# Side-chain changes in a minibinder against a DUF1284 protein

## The starting interface

The starting design was a 67-residue, three-helix minibinder lying against a DUF1284 domain-containing protein from Candidatus Glassbacteria. All structures and binding effects described here were computed, and none was measured.

Target sequence: MTELLRIKPHHLLDIIRDFGAGVVHQPHPYGHAVHRIARIVKEHPETVFELTAGADSICAPCRNLVESRCTDTTTSPGREVSKESWNRTIDGRIFERLGLAEGEKISALEFCRLASLRLGDLFTLYAEVEQSKTSLRRENLERGLKEYLERANPGKR

Starting binder sequence: QESYFATVEQLLRYARASENPEMEEKIREIRRELEERNGLSEENQIEFMAAIYKALEREFGFDDFFN

A model of the two together, with the target as the first chain:
């Protein structure tokens, strides 16, 4: 009955990173659904997602999504490149490190548990990105993962 | 309603955490311009903010999820 939500691995990590940064996601001018999906991830850690390297539930209402492909660009690797291509590169590395695959179903909580154990060195994950930016991302992601996992298991020390 | 002012406040915090005073100054200019646009259509504010996100990315390396 309930439609299965789909998420790119890096979108889930970025939501958790943003929680670690104290971000409360607002409606975005591109119209994508990060604010709705982030609320679900925060409030319902047991929510099951289908993992994808393609367009996901965040992308679905985005004005930059045309024929199931992101038409936006990014400068994350120090030059302007296709977000579609860059995100596939990053998501592929995450899939490999976590031992997960496209089409696999996993809860937000279990995904974060695997990430805390297996994601490894962010500087090699984001090898093309300026080190100061990756250092900040690591700080926020580590904080976000810690707080998220602690909230799910409040009795554990 | 007025969610873009909340967005600007988060961008200011991000610029401070990044210790980037040029970005912080730019975001303060953006807030002033958004205030001038407050009585305009939601569509106008959406297009303004979308252009601003792209400009911040190009000028300072800012990303959609505060990358």

Binder helices 1 and 3 met the target loop spanning V24 to Y30, with Y4, I46, M49 and Y53 gathered around target P29. Further along helix 3, K54, E57 and R58 made polar contacts with the target stretch from D72 to E80. In the C-terminal tail, D64 paired with target K83, and F65 rested on target H11, D14 and V34.

Residues belong to the binder unless marked as the target's. Each variant was built on and compared with the current lead, initially the starting design.

## The helical face

Y53R+F66Y was predicted to bind more weakly. Y53 had covered target H28 and P29, while F66 had touched target V23. Both mutations added polarity at packing positions, but the variant could not be placed reliably, leaving the cause uncertain.

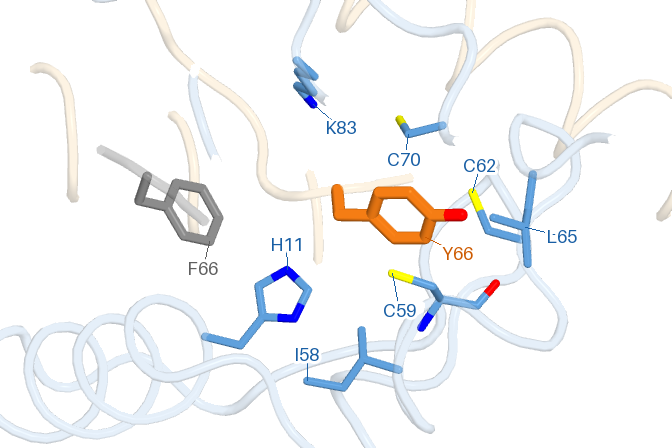
F66Y, with the variant superposed on the earlier pose near target H11, I58 and K83; close-ups show old side chains in gray, new ones in orange and target residues in blue. Dashes in these pictures mark polar contacts in a single prediction; some don't hold up in repeat predictions, and the text doesn't count them.

E47D+Y53V greatly improved predicted binding and became the current lead. Valine at position 53 packed against target P29 and Y30, in place of tyrosine's contacts with target H28 and P29. D47 brushed target R63, where glutamate had made no lasting contact. E57 exchanged a hydrogen bond to target T74 for one to target Y30, and A17 reached target L136. The smaller side chains may have let helix 3 settle differently, though neither mutation was tested alone.

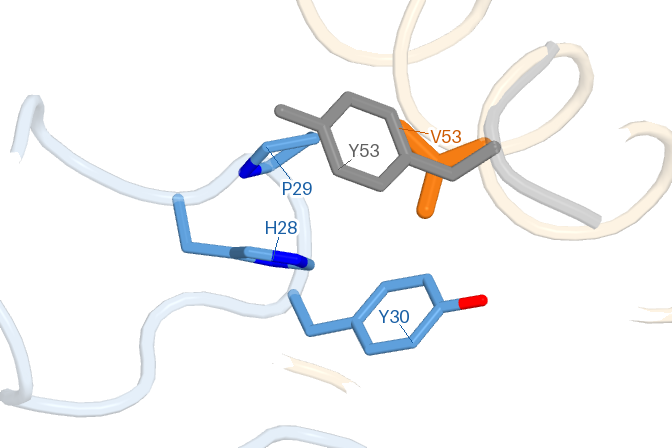
Y53V beside target H28, P29 and Y30.

Y4E+R13M was computed to be unfavorable. M13 packed on target V23 and V24, where arginine had only skimmed the loop, but E4 gave up the tyrosine's contact with target P29. The binder shifted, and Y14 and A17 left target L136. A carboxylate is probably a poor substitute for an aromatic ring against proline.

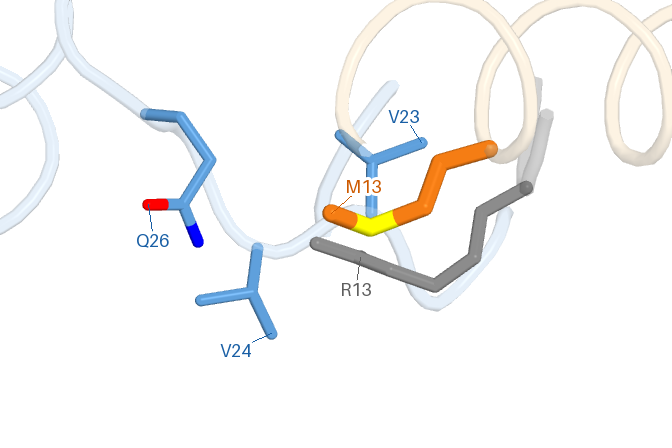
R13M near target V23, V24 and Q26, with the old binder superposed on the new pose.

With Q10L+V53W, predicted binding fell sharply. Leucine could not keep glutamine's hydrogen bond to the backbone of target V24 and only grazed the loop. W53 added packing and a hydrogen bond at target H28, yet the binder moved, separating Y4 from target P29 and helix 1 from target L136. Either the lost bond or the indole's bulk could have been responsible.

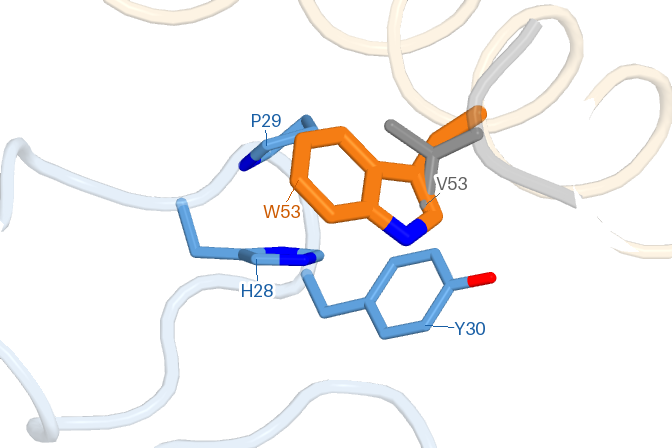
V53W beside target H28, P29 and Y30.

## The C-terminal tail and its neighbors

D64G+F65L was predicted to destabilize the complex strongly. Glycine removed the salt bridge to target K83. F65 had nestled among target H11, D14, H32, V34 and I58, whereas leucine merely brushed target H28 in a shifted pose. The tail thus lost a charged and an aromatic anchor together.

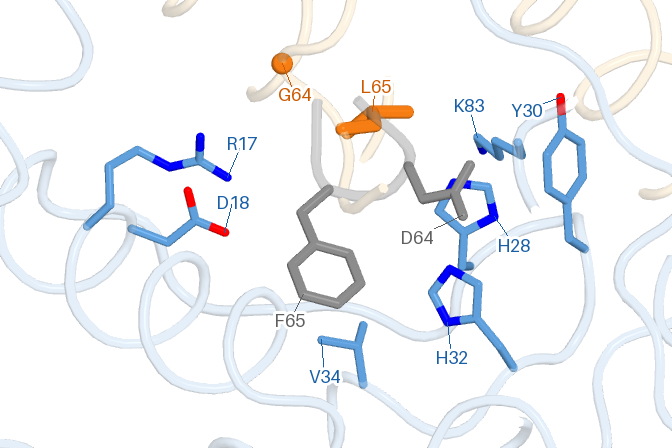
D64G and F65L, with target residues including H28, H32, V34 and K83.

F62L+D64N greatly reduced predicted binding. F62 had lightly touched target T74 and S76, and leucine made no stable contact. Neutral N64 traded the salt bridge with target K83 for hydrogen bonds to target R17 and R137, while E57 lost target Y30. These basic surroundings may favor an acidic side chain.

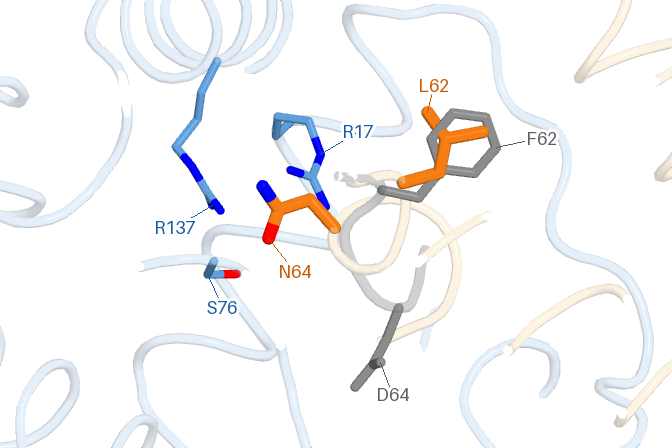
F62L and D64N near target R17, S76 and R137, with the old binder superposed on the new pose.

M49V+F62N was computed to be highly unfavorable. It shortened the helix 3 side chain lying on target P29 and replaced a tail aromatic with a small amide. No dependable pose emerged, so the contacts could not explain the loss.

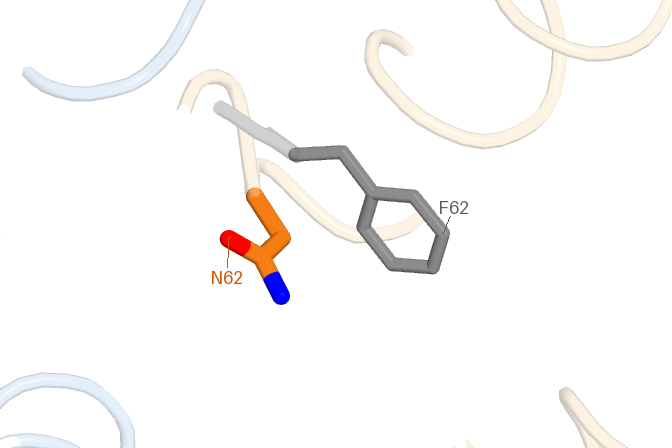
F62N, with no target residue close enough to be drawn.

## Around the target's Q26–Y30 loop

T7F+I46T was predicted to bind more tightly and became the current lead. Threonine at position 7 had scarcely reached target Q26, but phenylalanine packed on target H28 and P29, whose rings suit an aromatic partner. T46 also sat more closely on target P29 than isoleucine had. The binder repositioned, bringing A50 onto target R63 and releasing target L136. Better coverage of the loop plausibly explained the pair's gain.

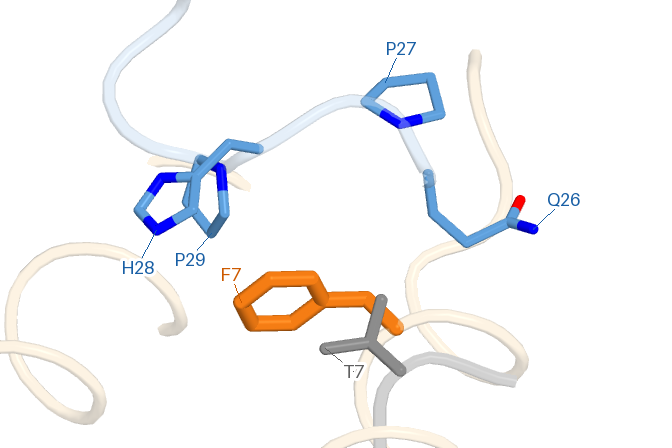
T7F beside target Q26, P27, H28 and P29.

For Q10R+E22A, predicted binding was much reduced. R10 lost the hydrogen bond to the backbone of target V24 and only grazed target Q26. Contacts from Y4, A6 and F7 to the same loop also disappeared. Position 22, in helix 2, had no steady target contact in either form, so any effect there was presumably indirect.

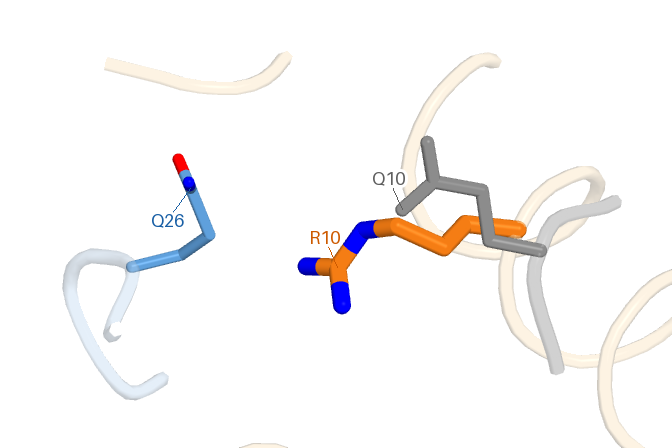
Q10R near target Q26, with the old binder superposed on the new pose.

A6P+M49A+V53Y was predicted to bind far more weakly. P6 still touched target Q26, A49 still touched target P29, and Y53 added target H28 to valine's contact with target Y30. These contacts did not account for the drop, although alanine offers much less nonpolar surface than methionine.

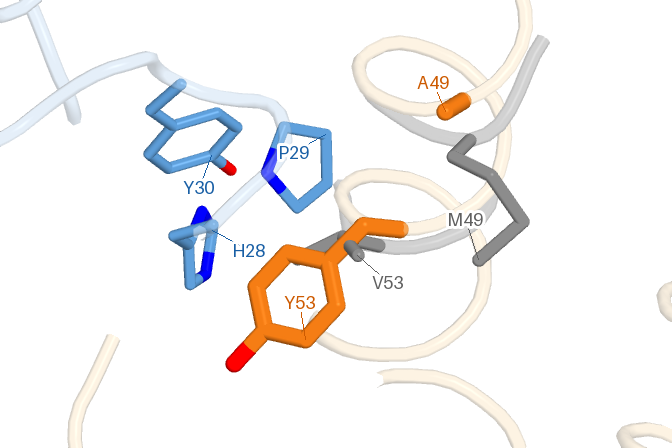
V53Y and M49A beside target H28, P29 and Y30.

A6V+E57D was predicted to destabilize the complex markedly. Valine kept alanine's contact with target Q26. In helix 3, E57 had lain near the like-charged target D72, and the shorter D57 instead packed on target T74 and hydrogen-bonded to target T75. A50 lost target R63, but the contacts otherwise gave little reason for so large a decline.

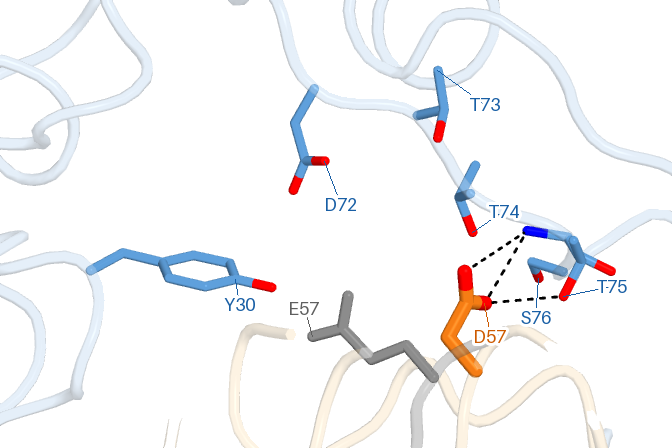
E57D beside target Y30 and D72 through S76.

F7P+D64E+N67S greatly reduced predicted binding, and the variant's position on the target was uncertain. It removed the ring covering target H28 and P29, lengthened an acid that had hydrogen-bonded to target H28, and changed the unengaged terminal residue. Proline might also have distorted helix 1, but no single cause could be assigned.

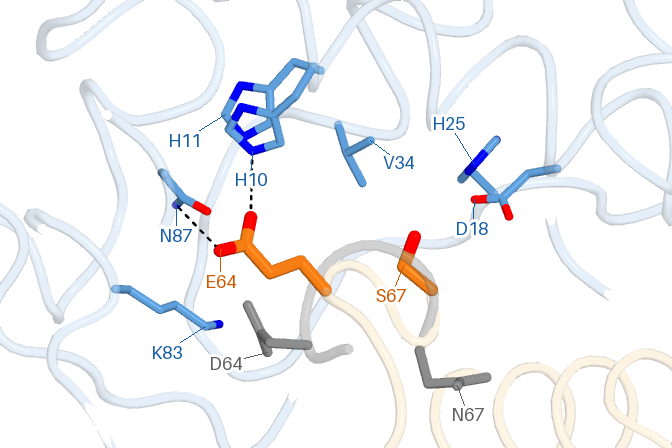
D64E and N67S, with target residues including H11, D18, V34 and K83.

A6P+I52A+V53Y was computed to be favorable and became the current lead. P6 retained target Q26, Y53 reached target H28 as well as Y30, and position 52 in helix 3 made no lasting target contact before or after. This variant differed from A6P+M49A+V53Y only in which residue became alanine. The contrast suggested that M49 was worth keeping, that trimming I52 helped within the binder, or both.

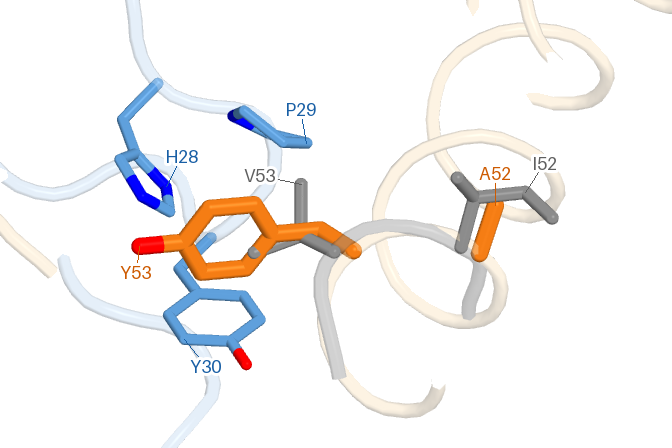
V53Y and I52A near target H28, P29 and Y30.

## Polar contacts and the interface rim

S18H+E43A left predicted binding essentially unchanged and was not carried forward. H18, in helix 1, packed on target L136, which serine had hardly touched. Position 43 in helix 3 remained unengaged. Extra contact at this edge apparently offered little.

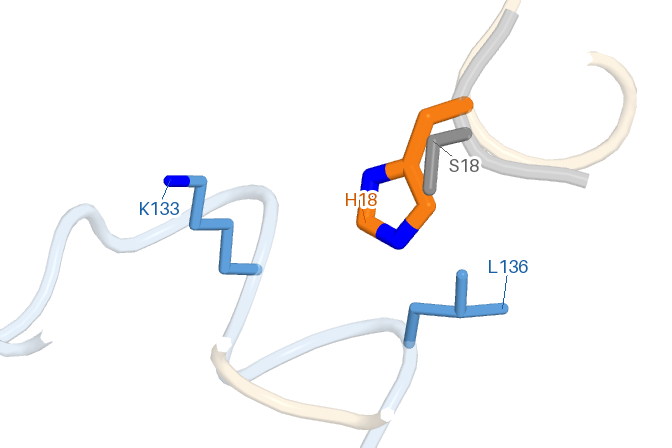
S18H near target K133 and L136.

Q10R+M49A was predicted to bind more weakly. Here R10 replaced the hydrogen bond to target V24 with a salt bridge to target D18 and packing on target V23. A49 remained against target P29, though with less side chain to bury. The result was again consistent with a need for methionine.

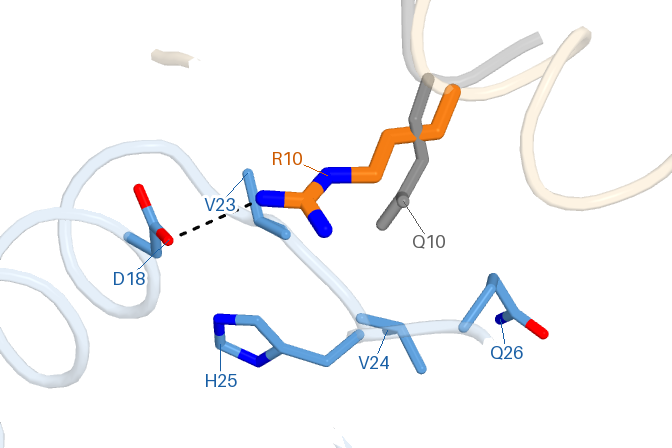
Q10R beside target D18 and V23 through Q26.

Q10R+R13S+L40H was computed to be about neutral, so the current lead was retained. R10 again engaged target D18 and V23, and D64 gained a hydrogen bond to target N140. Neither position 13 in helix 1 nor loop position 40 held a target contact before or after. Arginine at position 10 therefore seemed tolerable in some backgrounds, although no variant containing it had improved the prediction.

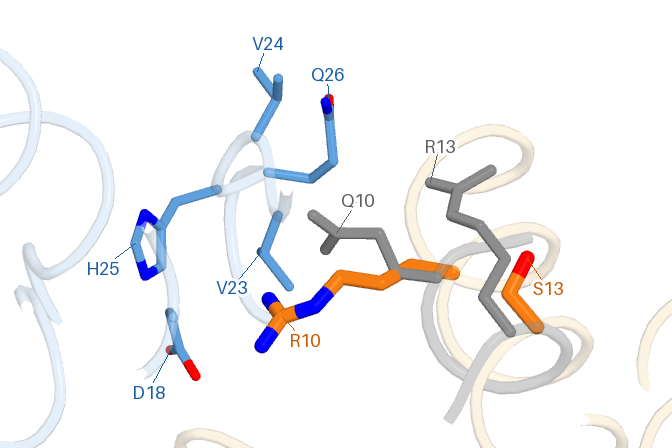
Q10R and R13S near target D18 and V23 through Q26.

Predicted binding was reduced by Y4H+A50V+F65E. H4 lost tyrosine's contact with target P29, whereas V50 kept alanine's contacts with target P29, Y30 and R63. F65 had by then only brushed target R17, and E65 lay loosely near target H10, H11 and the like-charged D14. The salt bridge from R58 to target E80 also broke. As with Y4E, uncovering target P29 may have contributed.

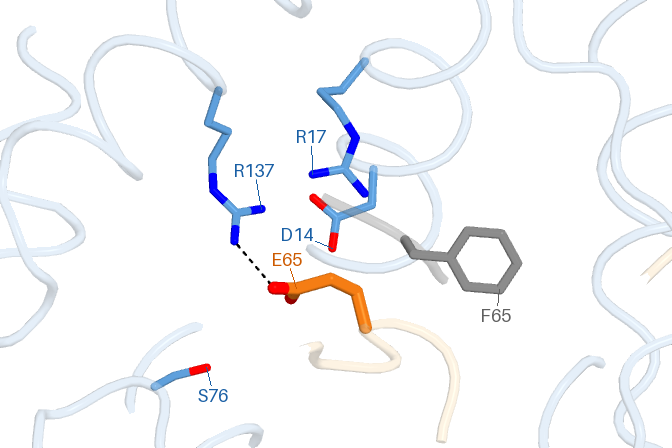
F65E near target D14, R17, S76 and R137, with the old binder superposed on the new pose.

Q10M+E57R was predicted to destabilize the complex. Methionine packed on target V23 but could not hydrogen-bond to the backbone of target V24 as glutamine had. R57 gave up glutamate's bond to target T75 for a salt bridge with target D72 and hydrogen bonds to target Y30 and T73. It also approached the positive target K83, and K54 lost its bond to the backbone of target T73, perhaps because the two basic side chains competed.

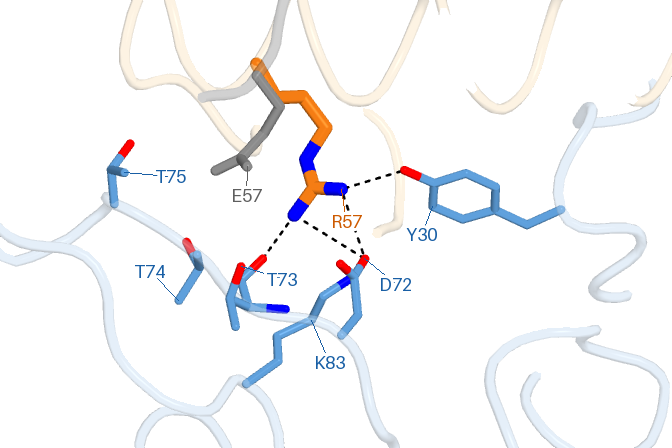
E57R among target Y30, D72 through T75 and K83.

F7Y+R58Q+D63V was computed to be strongly unfavorable. Y7 kept its packing on target H28 and P29 and added a hydrogen bond to the former. Q58 reduced the salt bridge with target E80 to a hydrogen bond. D63 had bonded to target R17, S76, K133 and R137, whereas valine only rested on target K133. Losing both charge pairs and this polar network was the likeliest explanation.

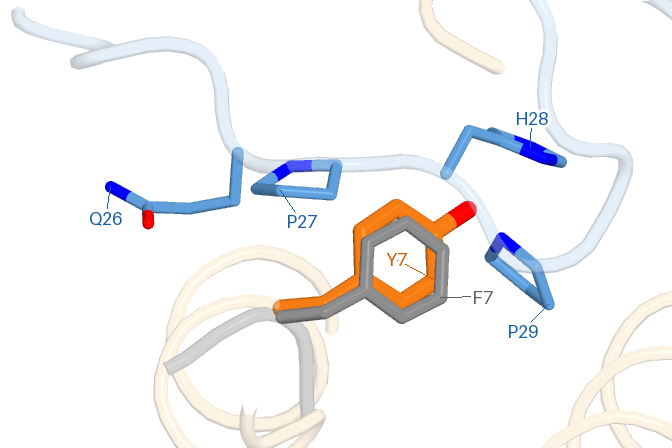
F7Y beside target Q26, P27, H28 and P29.

## The interface as a whole

The best design carried A6P+T7F+I46T+E47D+I52A, with position 53 restored to tyrosine. It was predicted to bind far more tightly than the starting design, and its interface was modelled with confidence.

Final binder sequence: QESYFPFVEQLLRYARASENPEMEEKIREIRRELEERNGLSEENQTDFMAAAYKALEREFGFDDFFN

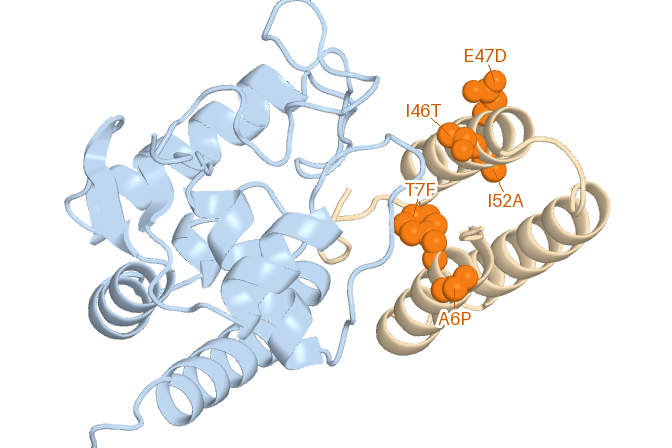
The final complex, with the target in pale blue, the binder in pale orange and side chains differing from the start as orange spheres.

The predictions favored broad nonpolar coverage of the target's Q26–Y30 loop. Aromatic Y4 and F7, the long M49 and A50 surrounded target P29, while P6 met target Q26. Position 53 accommodated valine or tyrosine against target Y30, and Q10 supplied an amide for the backbone of target V24.

Complementary charges lined the rest of the site. D47 paired with target R63, K54 with target D72 and R58 with target E80, while E57 hydrogen-bonded to target T75. In the tail, D63 and D64 paired with target K133 and R17, respectively. The pocket around target H11, V34 and I58 took a phenylalanine, F65 at first and F66 in the final model. Contact with target L136 appeared dispensable.

Because mutations came in groups, the cautions remain inferences. The predictions argued against replacing Y4, shortening M49, putting nonpolar residues at position 10 or proline at position 7, altering E57, neutralizing the tail's aspartates, or removing its aromatic rings.